# Editing a minibinder against the repressor SmtB

The surface this binder covers on SmtB, a transcriptional repressor from Chloroflexota, spans helices, strands and their connecting loops. It mixes lysines and arginines with small polar residues and a few hydrophobic side chains.

Target sequence: MAKDKVTPAVASDLANLFDALSDPTRILIISALLDGEVGVSELVERLGLTKSAVSHQLRGLRDKRLIRTRKQGRNVFVCLDDDHVIELFKRGLDHVLHG

The starting binder is a helical, 94-residue protein with a short tail: SEENRRIFITLIEAVEFLKRVIASPSVSEESKKIAKEALKIAEPLLEDMKEDLDNVDDKKLDKLVDLMEKLEENGAMSEDTLEKFGEGLGVDVV

The two are predicted to dock like this:
Amino acid sequence: MAKDKVTPAVASDLANLFDALSDPTRILIISALLDGEVGVSELVERLGLTKSAVSHQLRGLRDKRLIRTRKQGRNVFVCLDDDHVIELFKRGLDHVLHG
Amino acid sequence: SEENRRIFITLIEAVEFLKRVIASPSVSEESKKIAKEALKIAEPLLEDMKEDLDNVDDKKLDKLVDLMEKLEENGAMSEDTLEKFGEGLGVDVV
Repeated sequence: MAKDKVTPAVASDLANLFDALSDPTRILIISALLDGEVGVSELVERLGLTKSAVSHQLRGLRDKRLIRTRKQGRNVFVCLDDDHVIELFKRGLDHVLHG
Repeated sequence: SEENRRIFITLIEAVEFLKRVIASPSVSEESKKIAKEALKIAEPLLEDMKEDLDNVDDKKLDKLVDLMEKLEENGAMSEDTLEKFGEGLGVDVV
């Protein structure tokens, strides 16, 4: 039987999703991935952060299943994993730019 | 090359760290097993590089870092230590 879609468990999961998006650095990473897969070294260069800081942020995003990774030798490549998160990001971006 | 020298020095540090994990009374037997497997990769690689710094085996470095990631997941290696070794070995860690 269908029940209220916002149970305590769902509320917690939704809060975790918004928490993952509540950091300007994570927003910049997601923005860089909108056009497809990007290597970790390229992200580091584009963001002007240390590799450790970028890797830490990427691990957090991967653990929440917002990105997925692909290893190629010693390099890691990253892309967005969830179309719904992409649409949420785009709606938030539209609000900020036009609201 | 400077990259290979960094890898070599980092391997020395990694071998010493792995030996400390194996010897630690507070480390789980599962983590000690992983550290022993990692050491079986790291020691031959270090010996190969002692003969010629260009004897870098990328597949072994990748496997070594995979085992280090498991140690970090188990609490036997800190996130900072994992990132330091990844950087020194030239292997991305995410």

All structures and effects on binding described here are computed predictions, not laboratory measurements. Each design is compared with its parent, the best design so far.

## Leu61Phe + Val94Asn

The predicted effect of Leu61Phe + Val94Asn is negative. In the parent, binder Leu61 in helix 3 rests against target Arg74, while the binder's terminal Val94 nestles among target Leu58, Thr69 and Val76. The variant cannot be placed reliably, so either the bulkier ring or the polar amide could be responsible.

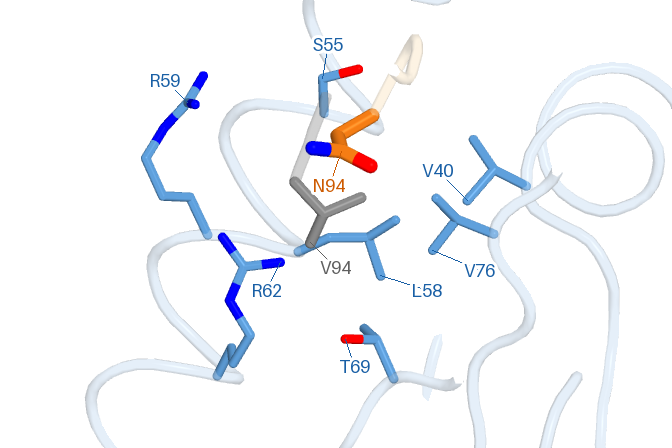
Val94Asn near target Leu58, Thr69 and Val76, with the old side chain gray, the new one orange and target residues blue. Only one of the repeated predictions is pictured each time, with dashes for its possible hydrogen bonds; some don't hold up in repeat predictions, and the text doesn't count them.

## Asp58Met + Val93His

Asp58Met + Val93His also has a negative predicted effect. Binder Asp58 in helix 3 forms a salt bridge with target Arg74, and Val93 in the tail hydrogen-bonds through its backbone to target Ser55. Neutral methionine cannot keep a salt bridge, but without a dependable structure, that explanation is tentative.

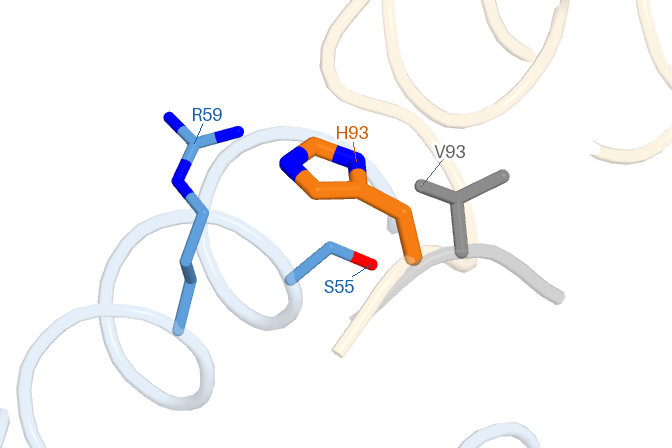
Val93His beside target Ser55 and Arg59.

## Glu79Asn + Val94Glu

For Glu79Asn + Val94Glu, the prediction is negative. Binder Glu79 in helix 4 pairs with target Arg59 and hydrogen-bonds to target His56. The edits remove that charge and put another on the tail's hydrophobic tip. Either could hurt, and the new contacts are uncertain.

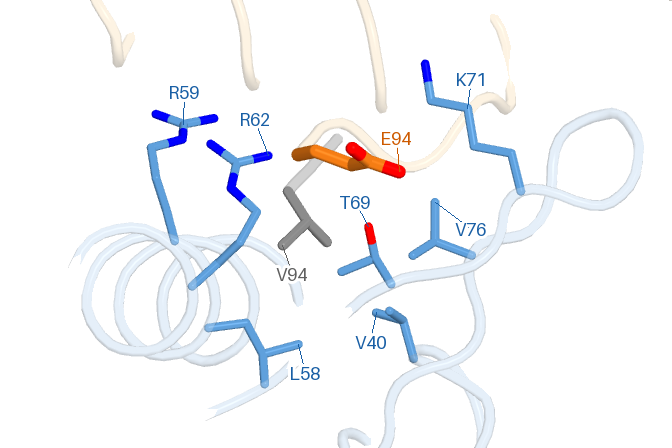
Val94Glu, overlaid on the parent's pose, near target Leu58, Arg62 and Val76.

## Asp62Asn + Gly86Leu

Asp62Asn + Gly86Leu has a strongly positive predicted effect and becomes the parent. Binder Asp62 in helix 3 only grazes target Lys71 and Gly73, whereas asparagine hydrogen-bonds to Lys71 and the Gly73 backbone. Its amide can donate hydrogen bonds as well as accept them, which may suit this loop.

In helix 4, Gly86 has no lasting contact, but leucine lies against target Lys51, whose side chain has a long nonpolar stem. Binder Glu83 also engages Lys51, while binder Asp66 and Glu69 lose their salt bridges to target Lys71. The gain belongs to the edits jointly.

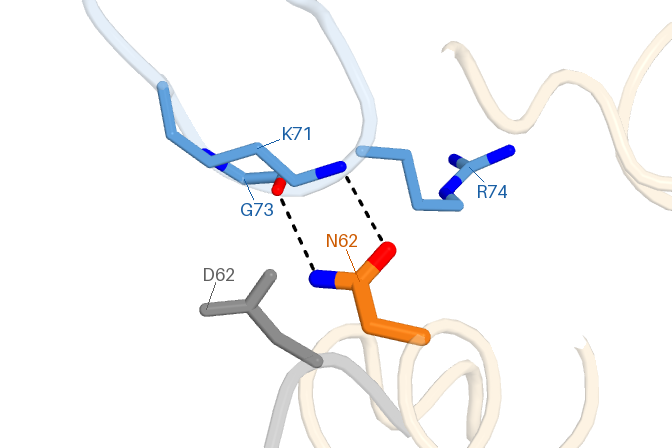
Asp62Asn beside target Lys71, Gly73 and Arg74.

## Asp58Glu + Leu82His

With Asp58Glu + Leu82His, the predicted effect is strongly negative. Binder Asp58 sits against target Gly73 and Arg74, while Leu82 in helix 4 merely brushes target Ser52. No trustworthy complex emerges. The longer acid may fit poorly, or histidine may disturb the binder's own packing.

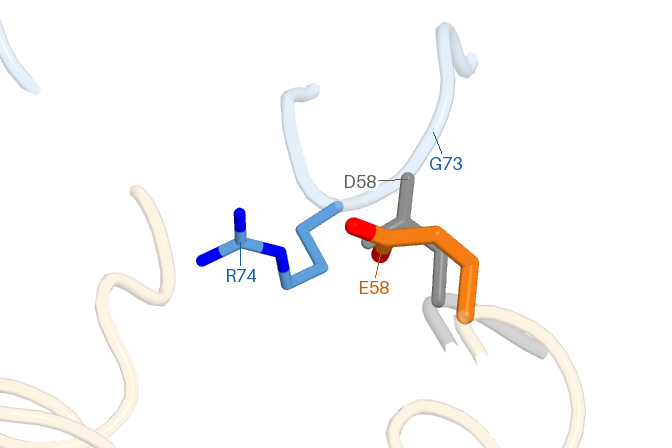
Asp58Glu, overlaid on the parent's pose, beside target Gly73 and Arg74.

## Leu61Val + Leu86Gln

Leu61Val + Leu86Gln comes out negative in the prediction. Valine still reaches target Arg74, but glutamine loses leucine's contact with target Lys51. Binder Glu83 also gives up its bonds to the target backbone at Lys51 and Ser52, suggesting that helix 4 sits less securely.

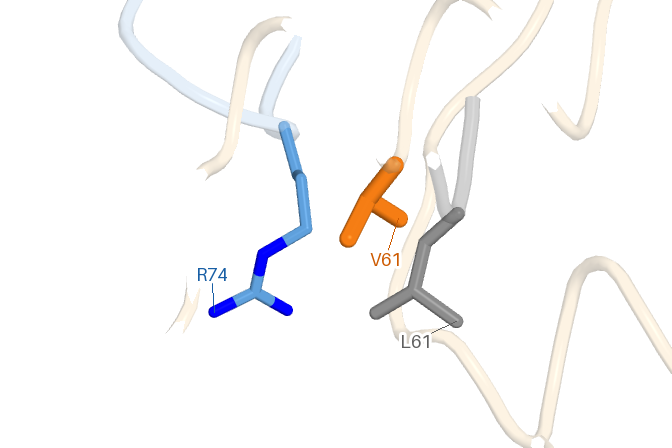
Leu61Val next to target Arg74.

## Asp92Asn + Val94Asp

The computed effect of Asp92Asn + Val94Asp is strongly negative. In the parent's tail, Asp92 forms a salt bridge with target Lys51 and hydrogen-bonds to target Ser41 and the Val76 backbone. Neutralizing it while charging the hydrophobic tip plausibly unseats the tail, though the variant's placement is unresolved.

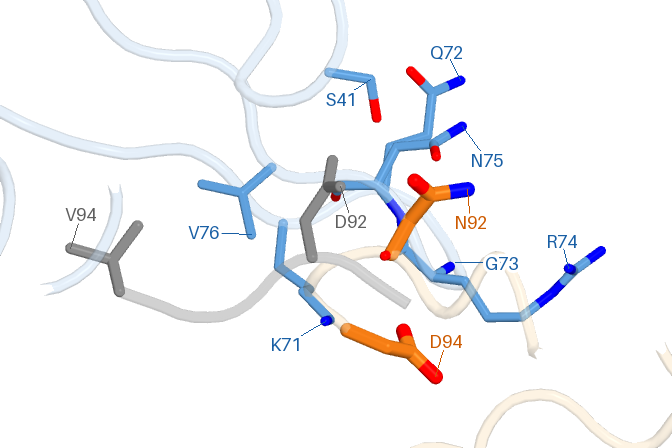
Asp92Asn + Val94Asp, overlaid on the parent's pose, near target Ser41, Arg74 and Val76.

## Glu87Asn + Val93Ile

Glu87Asn + Val93Ile yields a positive predicted effect, and both edits carry forward. Isoleucine keeps the backbone bond to target Ser55 and now packs against that residue too. In helix 4, Asn87 skims target Lys51, where glutamate has no stable contact. Binder Val94 loses its backbone bond to target Arg62. The extra packing may help, but these small shifts do not clearly explain the gain.

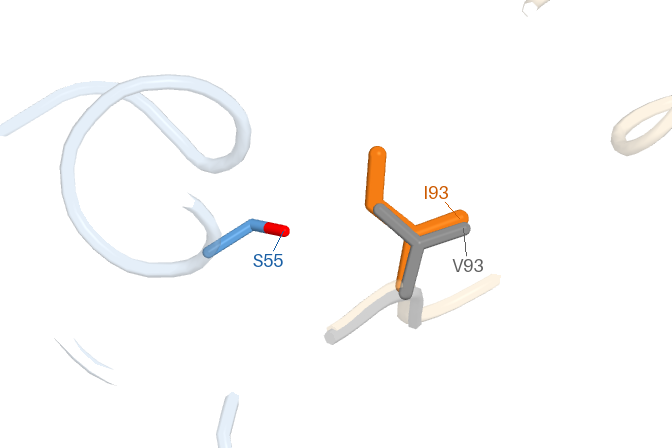
Val93Ile beside target Ser55.

## Asn62Asp + Ile93Pro

The prediction for Asn62Asp + Ile93Pro is strongly negative. Reverting binder Asn62 removes the amide that bonds to target Lys71 and Gly73. Proline restricts the tail and removes a backbone NH just where it bonds to target Ser55. Either change could explain why no convincing complex forms.

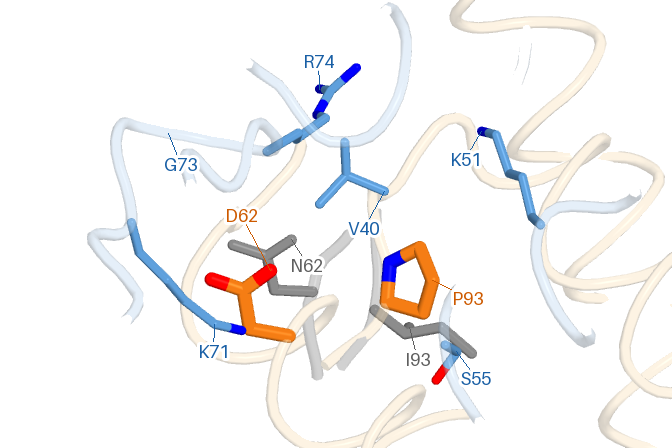
Asn62Asp + Ile93Pro with target Ser55, Lys71 and Gly73.

## Glu72Leu + Leu82Phe

A positive predicted effect makes Glu72Leu + Leu82Phe the new parent. Binder position 72 in helix 3 has no persistent target contact before or after, and Phe82 only just reaches target Ser52. Elsewhere, binder Leu86 gains packing against Ser52, and Val94 meets target Arg59 and recovers its bond to Arg62. The benefit may be indirect, through how the binder's helices pack together.

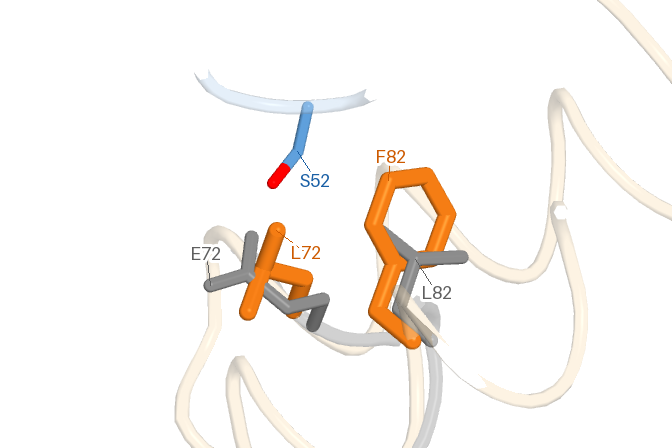
Glu72Leu + Leu82Phe with target Ser52.

## Gly90Leu + Asp92Lys

Gly90Leu + Asp92Lys produces a large negative predicted effect. Binder Gly90 lightly touches target Lys51, Arg74 and Asn75, and leucine may crowd this part of the tail. Lysine at 92 replaces the acidic partner of target Lys51 with a like charge. Both explanations are inferences, since the variant has no reliable pose.

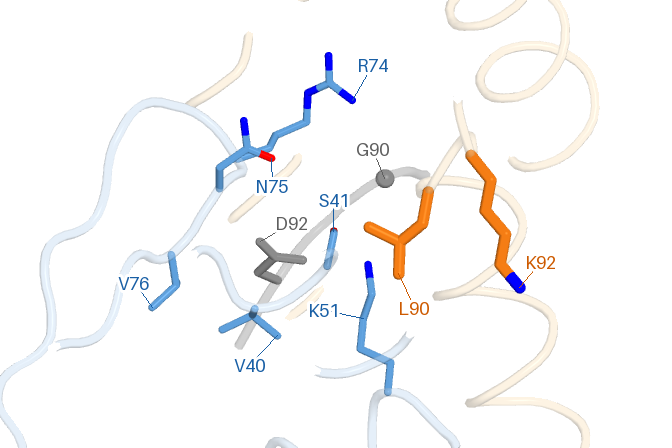
Gly90Leu + Asp92Lys, overlaid on the parent's pose, near target Ser41, Lys51 and Arg74.

## Asn87Asp + Asp92Glu

For Asn87Asp + Asp92Glu, the modelled effect is strongly negative. Binder position 87 remains marginal to the interface. Glu92 keeps hydrogen bonds to target Ser41 and Val76 but loses the salt bridge to Lys51, and binder Val91 loses its backbone bond to that lysine. This suggests that length matters at 92 as well as charge.

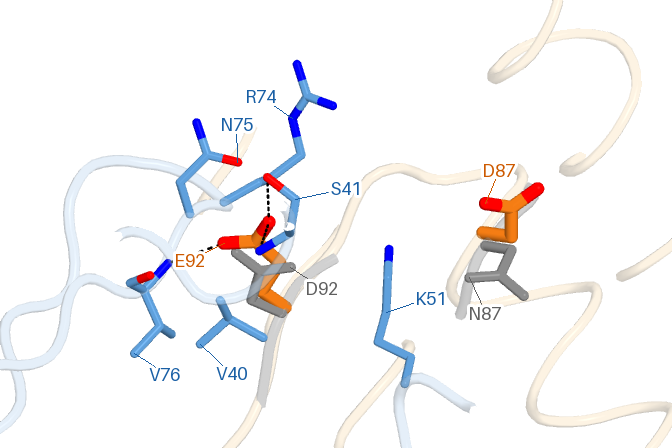
Asn87Asp + Asp92Glu near target Ser41, Lys51 and Val76.

## Glu3Gln + Val94Thr

Glu3Gln + Val94Thr is predicted to have a strongly negative effect. In binder helix 1, glutamine reduces a salt bridge with target Arg74 to a glancing touch. Threonine hydrogen-bonds to target Arg59 and Arg62 and stays against Val76, but loses valine's packing with Leu58 and Thr69. The polar contacts apparently cannot offset the combined losses.

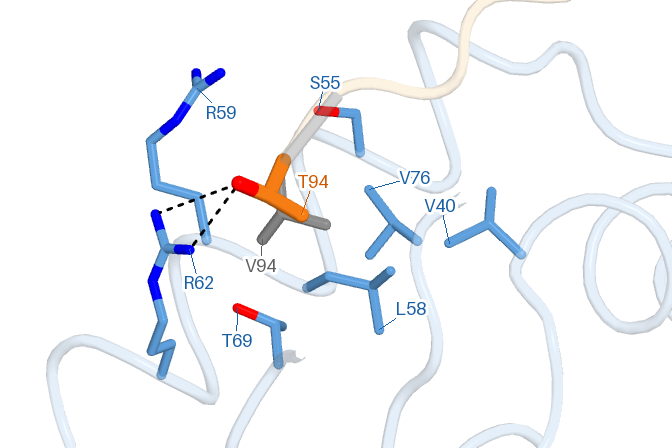
Val94Thr among target Leu58, Arg59, Arg62, Thr69 and Val76.

## Asp58Glu + Leu86Gln

The predicted effect of Asp58Glu + Leu86Gln is strongly negative. Glu58 preserves aspartate's contacts with target Gly73 and Arg74. Gln86 keeps target Lys51 but leaves Ser52, and binder Glu83 loses its bonds to their backbone. Both Gln86 designs share that Glu83 loss, which casts suspicion on glutamine without isolating it.

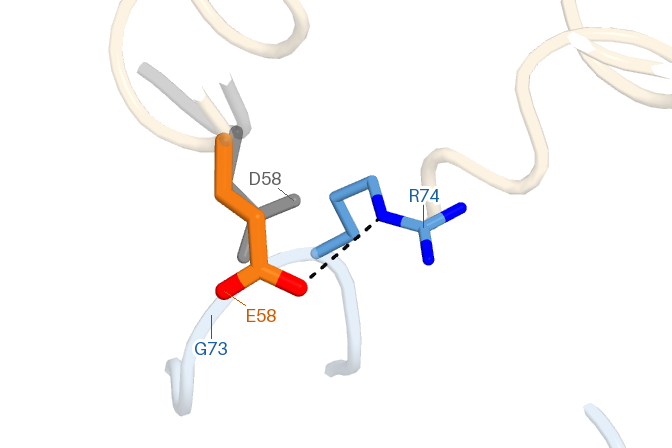
Asp58Glu beside target Gly73 and Arg74.

## Glu3Arg + Glu69Pro

Glu3Arg + Glu69Pro brings a large negative effect in the prediction. In the parent, Glu3 pairs with target Arg74 and Glu69 with target Arg59. The variant's position is uncertain, but arginine could repel Arg74, and proline both removes a charge and may distort helix 3.

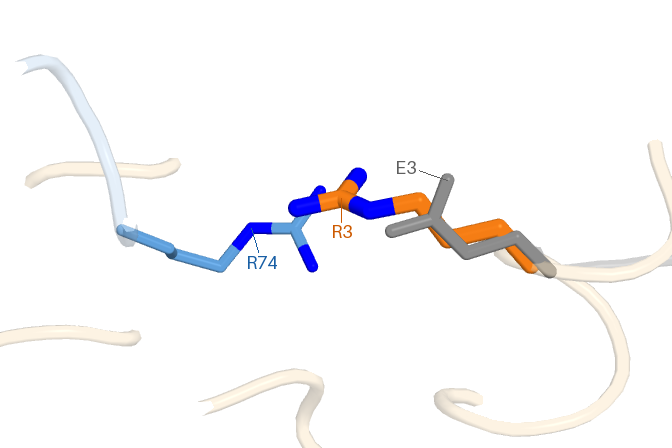
Glu3Arg, overlaid on the parent's pose, near target Arg74.

## Gly90Thr + Val94Glu

With Gly90Thr + Val94Glu, the computed effect is strongly negative. Threonine may restrict a bend that glycine allows in the tail, while glutamate brings charge to where valine meets target Leu58 and Val76. No dependable structure is available to separate these possibilities.

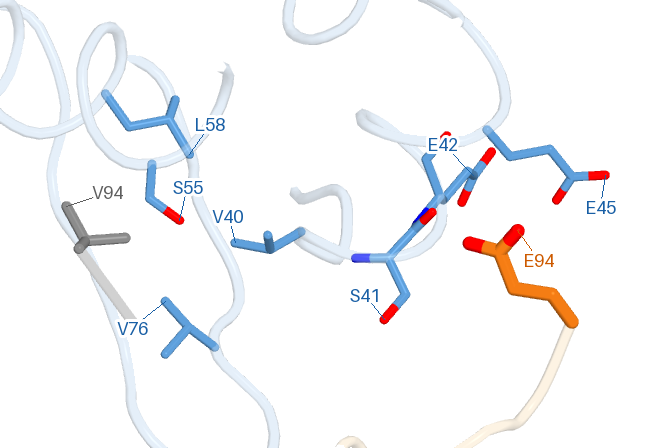
Val94Glu, overlaid on the parent's pose, with target Val40, Glu42, Leu58 and Val76.

## Glu83His + Ile93Leu

Glu83His + Ile93Leu has a strongly negative predicted effect. Binder Glu83 hydrogen-bonds to target Ser52 and the backbone of Lys51 and Ser52, at the start of a helix, where exposed NH groups typically welcome an acid. Histidine only leans on Ser52. Leu93 keeps the backbone bond to target Ser55, so losing glutamate seems the likelier cause.

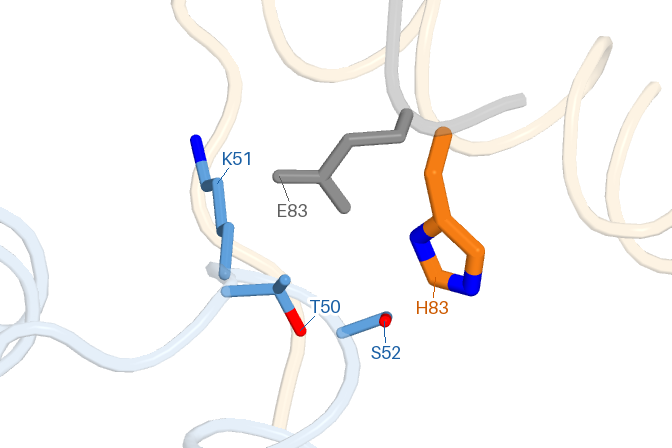
Glu83His beside target Thr50, Lys51 and Ser52.

## What SmtB wants from a binder

The best design carries Asp62Asn + Glu72Leu + Leu82Phe + Gly86Leu + Glu87Asn + Val93Ile. Relative to the start, the predicted effect is strongly positive, and the interface is modelled with confidence.

Final sequence: SEENRRIFITLIEAVEFLKRVIASPSVSEESKKIAKEALKIAEPLLEDMKEDLDNVDDKKLNKLVDLMEKLLENGAMSEDTFEKFLNGLGVDIV

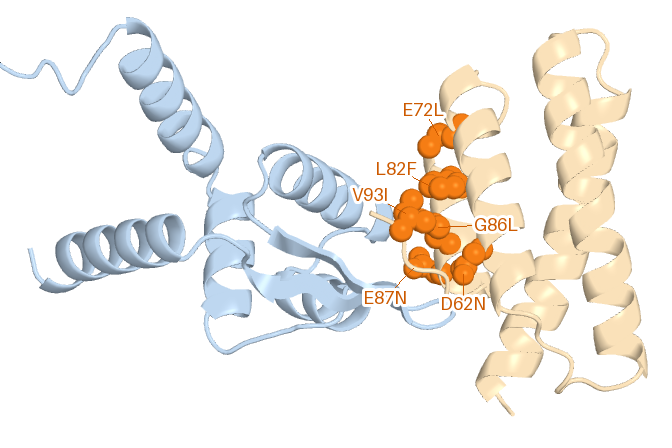
The final complex, with the target pale blue, the binder pale orange and side chains that differ from the start as orange spheres.

Because the edits come in pairs, preferences at single positions are inferred. The predictions favor well-placed acids on the binder: Glu3 and Asp58 at target Arg74, Glu69 at target Arg59, Glu83 at the start of the target helix, and the short Asp92 at target Ser41 and Lys51. At binder position 62, however, a neutral amide appears preferable.

They also favor hydrophobic binder side chains: Leu61 against target Arg74, Leu86 against target Lys51 and Ser52, and Val94 among target Leu58, Thr69 and Val76. Leu72, Phe82 and Ile93 accompany predicted gains for less obvious reasons. The changes to avoid, by these predictions, are polar residues at 86 or 94, a longer, neutral or positive residue at 92, loss of the interface acids, added bulk at Gly90, and proline at 69 or 93.